The starting design is a 91-residue helical minibinder that rests its first and fourth helices against its target, a carrier domain-containing protein from Streptomyces.

Target sequence: MTLPADTLHRVTAIVAAVAQLPVEEITPDSRLVEDLDLDSLQVVEIAVRAEEELGAPVDDALLAEPETTVARCARVVHEASAEQART

Starting binder sequence: SIPEILRDMANKFFEIFLEFPKTGDTEKAEKDFDKSISKYSEELRKLSKEKFLKFIEELKKNPDDLKEQRKALLKFNEEFSEIIYELLGNN

Folding the sequences together gives this model.
């Protein structure tokens, strides 16, 4: 499944802001919990900002899984946006 | 360390946040919270429990409003963090 580059870029920016890291230190393979040391509530903050900026109501539990990468987070956001557009 | 404590507690608060709206079980949510803070001083437990109960009340008031529920969770976590730094990180 192809992930739009714009979605990946915007989600990376949100993650960088929440993690308080330079965006260039974050890659699509960076794991939110295991590599960036985010806790579950920082993940909730990412979900809040993604919904506000991208209109994507995401499931917090999916984002908080320990293996979740920035790319997977962006994919979840993209799929949620597509789902909402069909309703 | 305090950052590690707050990270561990944030994860526990998130678990309660996921479970409580599904069950409506206030007694279990309180039991889980009480267990998570059981090793801390009476003062810390009392102050944090007051904030926790307000958080649960907000969840009850907004059972279908995820945005308000998330805001309540994040507010509670901030208040808990302030209590931890005040009582454990003082000086």
């Amino acid at each position: 499944m192809t992930l739009p580059a714009d979605t990946l870029h915007r989600v990376t920016a949100i993650v960088a802001a929440v993690a308080q890291l330079p965006v260039e230190e974050i890659t699509p393979d960076s794991r939110l919990v295991e590599d960036l040391d985010l806790d579950s509530l920082q993940v909730v903050e990412i979900a809040v900002r993604a919904e506000e900026e991208l209109g994507a109501p995401v499931d917090d539990a999916l984002l908080a899984e320990p293996e979740t990468t920035v790319a997977r987070c962006a994919r979840v956001v993209h799929e949620a946006s597509a789902e909402q557009a069909r309703t | 360390s305090i950052p590690e404590i707050l990270r561990d507690m944030a994860n526990k608060f998130f678990e309660i946040f996921l479970e409580f709206p599904k069950t409506g079980d206030t007694e279990k949510a309180e039991k889980d919270f009480d267990k998570s803070i059981s090793k801390y001083s009476e003062e810390l437990r009392k102050l944090s429990k007051e904030k926790f109960l307000k958080f649960i009340e907000e969840l009850k008031k907004n059972p279908d409003d995820l945005k308000e529920q998330r805001k309540a969770l994040l507010k509670f976590n901030e208040e808990f963090s302030e209590i931890i730094y005040e009582l454990l990180g003082n000086n």

On the binder's helix 1, Arg7 and Ala10 lie against target Asp39, Asn11 hydrogen-bonds to target Ser40, and Phe14 covers a patch that includes target Leu41, Val44 and Asp60. On helix 4, Leu73, Leu74 and Asn77 gather around target Leu41, while Arg70 forms salt bridges with target Glu51 and Asp60.

Nothing here is measured in an experiment; the structures and binding effects are all computational predictions. Each variant is built on and compared with the template, meaning the best design so far, and every replacement is in the binder.

## Glutamine at 73

When glutamine in place of Leu73 is modeled, the complex is destabilized. The leucine touches target Leu41, and a polar amide is probably a poorer partner for that hydrocarbon side chain. The variant has no reliable predicted placement, so its own contacts are unknown, and the starting design remains the template.

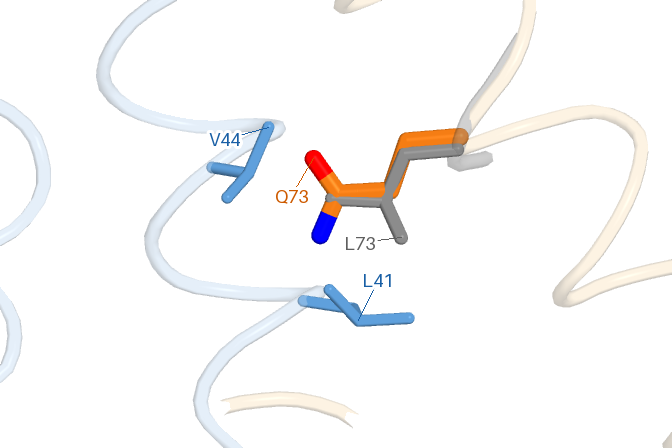
Glutamine in place of Leu73, overlaid on the template's pose near target Leu41 and Val44, with the old side chain gray, the new one orange and target residues blue. Only one of the repeated predictions is pictured each time, with dashes for its possible hydrogen bonds; the text follows the consensus of the predictions, so the two can differ.

## Tyrosine at 7, phenylalanine at 70

Modeling suggests that, with tyrosine in place of Arg7 and phenylalanine in place of Arg70, the binder loses affinity. How it would sit is uncertain. Two positive charges disappear from beside an acidic surface, and phenylalanine cannot form Arg70's salt bridges, but either replacement could be responsible.

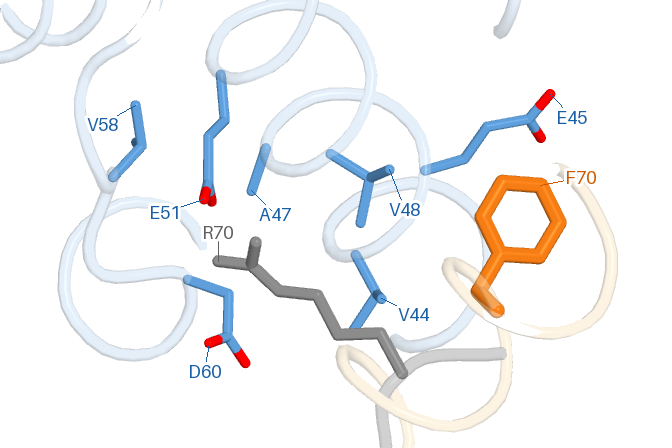
Phenylalanine in place of Arg70, with target Val44, Val48, Glu51 and Asp60.

## Phenylalanine at 18, valine at 74

Where phenylalanine stands in place of Leu18 and valine in place of Leu74, predicted affinity slips. In the template, Leu18 only grazes target Ala61, whereas Leu74 rests on target Leu41 and Val44. The shorter valine may fail to reach that patch, though with two changes and no dependable structure the cause stays open.

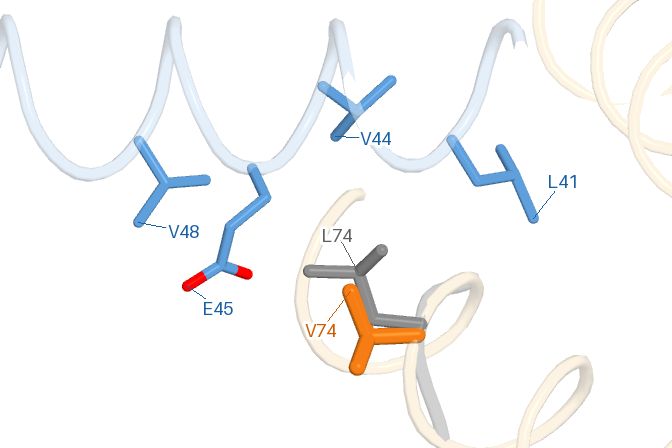
Valine in place of Leu74, overlaid on the template's pose beside target Leu41, Val44, Glu45 and Val48.

## Proline at 73

Now, when it comes to proline in place of Leu73, predicted binding gets worse. No clear docking arrangement emerges. Proline lacks the backbone hydrogen that a helix uses for bonding, so it may distort helix 4 as well as give up leucine's fit against target Leu41.

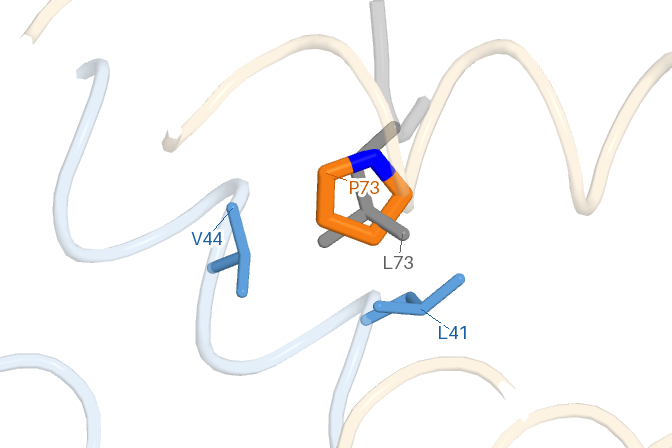
Proline in place of Leu73, superimposed on the template's pose near target Leu41 and Val44.

## Lysine at 7, tyrosine at 14

When lysine in place of Arg7 and tyrosine in place of Phe14 are modeled, the complex is stabilized. Lys7 stays against target Asp39 and adds hydrogen bonds to the target's Gln42 and Asp37 backbone. Tyr14 keeps most of the old ring's contacts, losing target Ala64, and gains a hydrogen bond to target Asp60.

A hydroxyl plausibly suits a ring that sits where a hydrophobic patch meets a carboxylate, although the gain cannot be assigned to either replacement alone. Both enter the template.

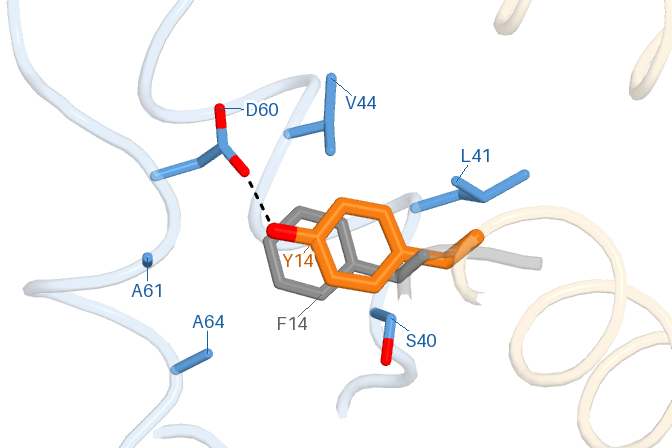
Tyrosine in place of Phe14, among target Ser40, Leu41, Val44 and Asp60.

## Leucine at 70

Modeling suggests that, with leucine in place of Arg70, the binder loses a great deal of affinity. The arginine lies across target Val44 and Val48, hydrogen-bonds to the backbone of target Val58 and pairs with target Asp60. The variant cannot be placed with confidence, but leucine could at best supply the packing, which suggests that the charged tip matters.

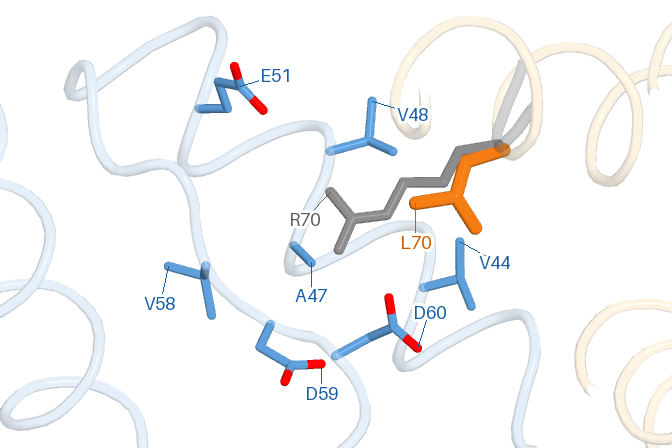
Leucine in place of Arg70, overlaid on the template's pose with target Val44, Val48, Val58 and Asp60.

## Tryptophan at 10, histidine at 14

With tryptophan in place of Ala10 and histidine in place of Tyr14, predicted affinity falls steeply. The binding geometry is unresolved. Tryptophan may crowd target Asp39 and Leu41, which a methyl group already reaches, and histidine may cover less of the tyrosine's patch.

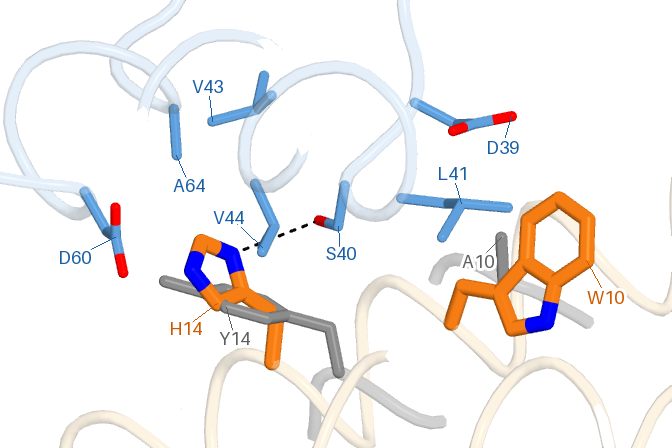
Tryptophan in place of Ala10 and histidine in place of Tyr14, near target Asp39, Leu41, Val44 and Asp60.

## Isoleucine at 11

As for isoleucine in place of Asn11, predicted binding gets much worse. Asparagine hydrogen-bonds to both the backbone and the side chain of target Ser40, which isoleucine's side chain cannot do. That loss is the likely cause, though there is no trustworthy structure to confirm it.

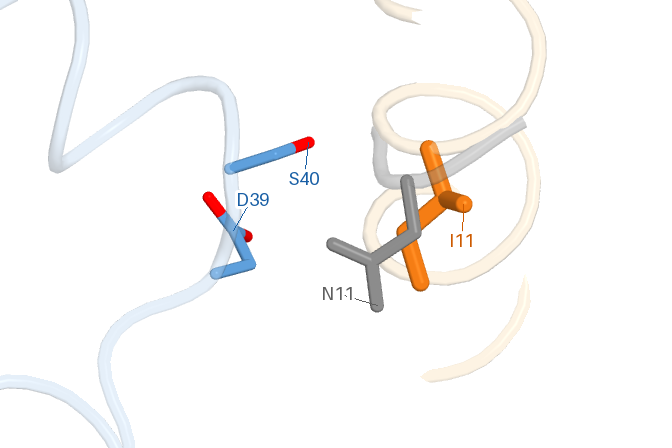
Isoleucine in place of Asn11, beside target Asp39 and Ser40.

## Glutamate at 70

When glutamate in place of Arg70 is modeled, the complex is strongly destabilized. The binder finds no convincing position. Reversing the charge would remove the salt bridge to target Asp60 and probably repel that residue, and glutamate has no donor for the target's Val58 backbone.

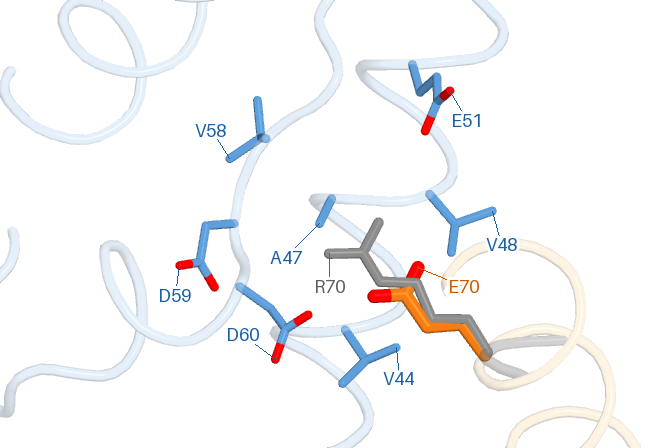
Glutamate in place of Arg70, laid over the template's pose near target Glu51, Val58 and Asp60.

## Glutamate at 70, phenylalanine at 73

Modeling suggests that, with glutamate in place of Arg70 and phenylalanine in place of Leu73, the binder loses much of its affinity. Its placement is again uncertain. Since the glutamate is so costly alone, this says little about how a ring at 73 would suit target Leu41.

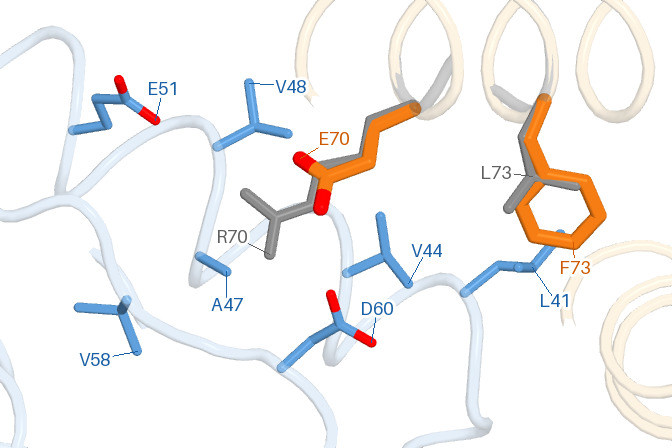
Glutamate in place of Arg70 and phenylalanine in place of Leu73, overlaid on the template's pose with target Leu41, Val44 and Asp60.

## Serine at 14, tryptophan at 73

Where serine stands in place of Tyr14 and tryptophan in place of Leu73, predicted affinity drops sharply. The new contacts cannot be read reliably. Serine is probably too short to span target Leu41, Val44 and Asp60 as tyrosine does, and tryptophan may be too bulky for the leucine's spot.

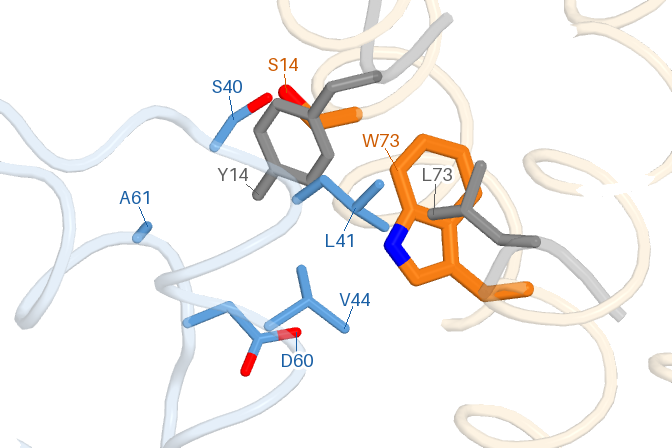
Serine in place of Tyr14 and tryptophan in place of Leu73, with target Ser40, Leu41, Val44 and Asp60.

## Serine at 11, tyrosine at 77

When it comes to serine in place of Asn11 and tyrosine in place of Asn77, predicted binding gets worse. Tyr77 keeps the contact with target Leu41 and adds a hydrogen bond to target Asp39, while binder Lys7 trades its bond to target Gln42 for a salt bridge with target Asp37. Ser11, however, only brushes target Ser40, and the hydrogen bonds lost there may outweigh the additions.

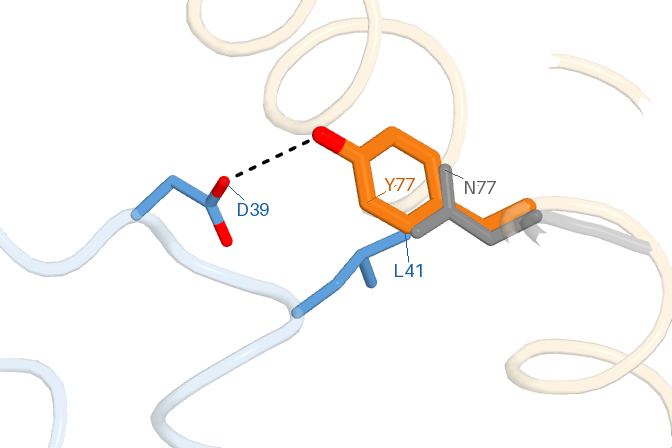
Tyrosine in place of Asn77, beside target Asp39 and Leu41.

## Leucine at 67

When leucine in place of Lys67 is modeled, the complex is stabilized. The lysine forms a salt bridge with target Glu51; leucine gives that up but lies against target Val48, Glu51 and Glu52. Binder Lys7 also loses its hydrogen bond to target Gln42.

Salt bridges open to water often contribute little, so covering the valine and the glutamates' carbon stems may be the better trade. Leu67 joins Lys7 and Tyr14 in the template.

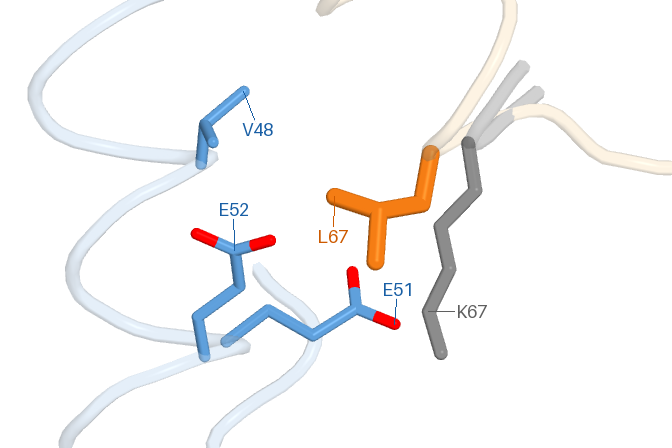
Leucine in place of Lys67, with target Val48, Glu51 and Glu52.

## Histidine at 11, threonine at 71

Modeling suggests that, with histidine in place of Asn11 and threonine in place of Lys71, the binder suffers a large loss of affinity. His11 loses the hydrogen bonds to target Ser40, and Thr71 merely skims target Val48, whereas lysine pairs with target Glu52. Binder Leu73 gains contact with target Val44, but Ala10 leaves target Asp39 and Tyr14 leaves target Leu41, hinting that helix 1 shifts.

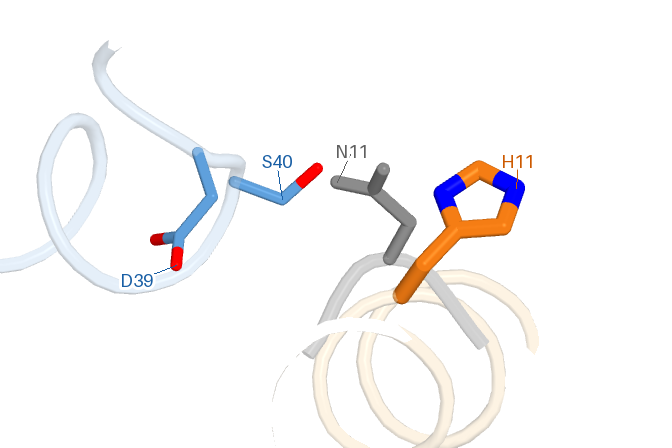
Histidine in place of Asn11, near target Asp39 and Ser40.

## Isoleucine at 14, arginine at 71

With isoleucine in place of Tyr14 and arginine in place of Lys71, predicted affinity plunges. Ile14 still touches target Ser40 and Leu41 but no longer reaches Val44 or Asp60, and binder Asn11 loses its bond to the Ser40 backbone. Arg71 preserves the salt bridge to target Glu52, so the missing ring is the likelier cause, though it is not tested separately.

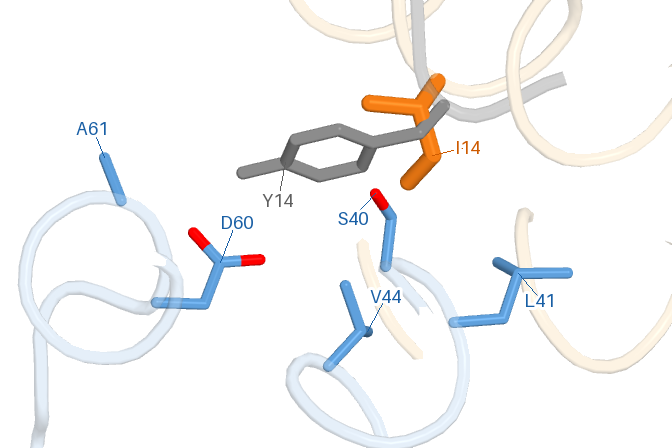
Isoleucine in place of Tyr14, among target Ser40, Leu41, Val44 and Asp60.

## Aspartate at 11, arginine at 21

Now, for aspartate in place of Asn11 and arginine in place of Pro21, predicted binding gets better. Asp11 keeps the hydrogen bonds to target Ser40, and binder Lys71 adds packing against target Glu52. Like the proline, Arg21 makes no consistent contact with the target.

These contacts do not clearly explain the gain. A carboxylate may be a stronger acceptor for Ser40, at the start of a target helix, or removing proline may steady the binder's helix 1. Both replacements pass into the template.

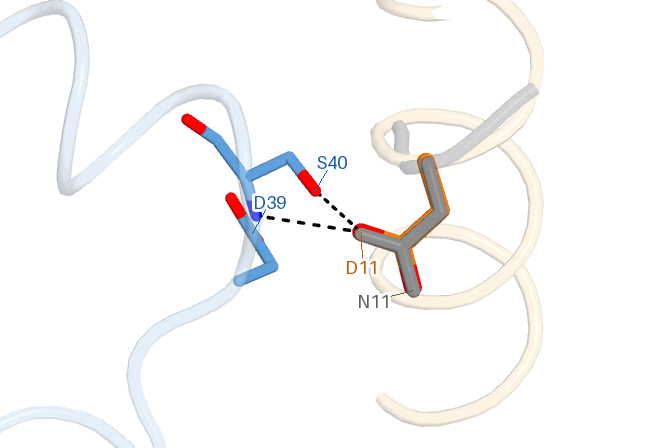
Aspartate in place of Asn11, beside target Asp39 and Ser40.

## Histidine at 7, phenylalanine at 10

When histidine in place of Lys7 and phenylalanine in place of Ala10 are modeled, the complex is greatly destabilized. His7 lacks the salt bridge that Lys7 makes with target Asp37 in this template. Phe10 leaves target Asp39 and still touches target Leu41, but binder Tyr14 and Leu73 both lose that leucine, as though the larger side chain wedges them away.

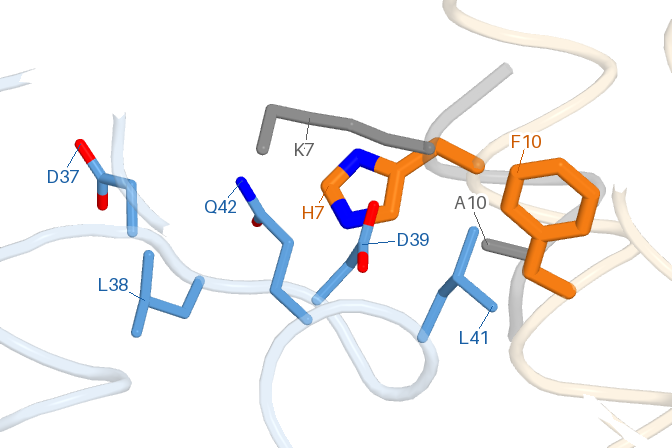
Histidine in place of Lys7 and phenylalanine in place of Ala10, with target Asp37, Asp39, Leu41 and Gln42.

## Phenylalanine at 74

Modeling suggests that, with phenylalanine in place of Leu74, the binder loses affinity by a wide margin. The ring keeps contact with target Val44, Glu45 and Val48 but loses Leu41. Nearby, binder Leu67 comes off target Glu51 and Glu52, and binder Lys71 loses its packing on the latter. The extra bulk seems to prop helix 4 away from the surface, and the template is unchanged.

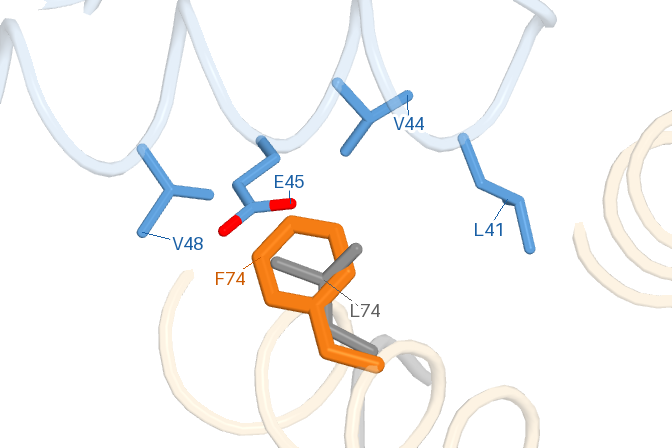
Phenylalanine in place of Leu74, against target Leu41, Val44, Glu45 and Val48.

## What this target wants

The best design carries lysine in place of Arg7, aspartate in place of Asn11, tyrosine in place of Phe14, arginine in place of Pro21 and leucine in place of Lys67. Its predicted binding is far better than the starting design's, and its interface is modeled with confidence.

Final binder sequence: SIPEILKDMADKFYEIFLEFRKTGDTEKAEKDFDKSISKYSEELRKLSKEKFLKFIEELKKNPDDLLEQRKALLKFNEEFSEIIYELLGNN

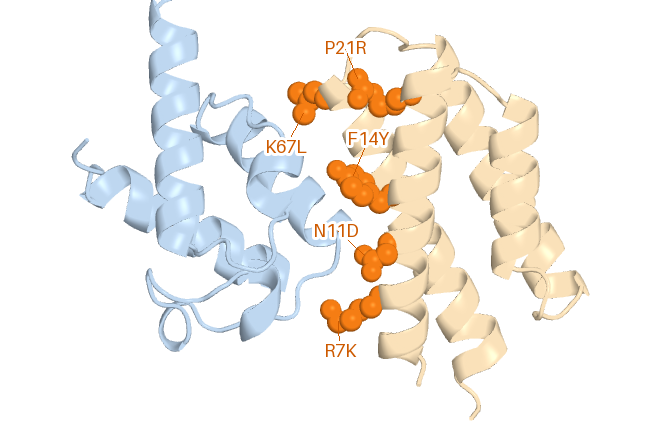
The whole final complex, with the target pale blue, the binder pale orange and the side chains that differ from the start as orange spheres.

The predictions favor a binder that covers the target's hydrophobic Leu41, Val44 and Val48 and supplies partners for the polar, mostly acidic residues around them. On binder helix 4, that means leucines at 67, 73 and 74, and an arginine at 70 that both packs and reaches the target's Asp60 and Val58 backbone. Single replacements support each of these choices.

On helix 1, they favor a compact hydrogen-bond acceptor at 11, aspartate or asparagine, facing target Ser40. Evidence from paired replacements, which is less direct, points to tyrosine at 14, a small residue at 10, and positive side chains at 7 and, on helix 4, at 71, near target Asp37 and Glu52 respectively.

The predictions argue against removing or reversing the charge at binder position 70, losing the hydrogen bonds at 11, and putting glutamine or proline at 73. They also disfavor an aromatic ring at 74, and probably at 10, where added bulk appears to cost neighboring residues their contacts.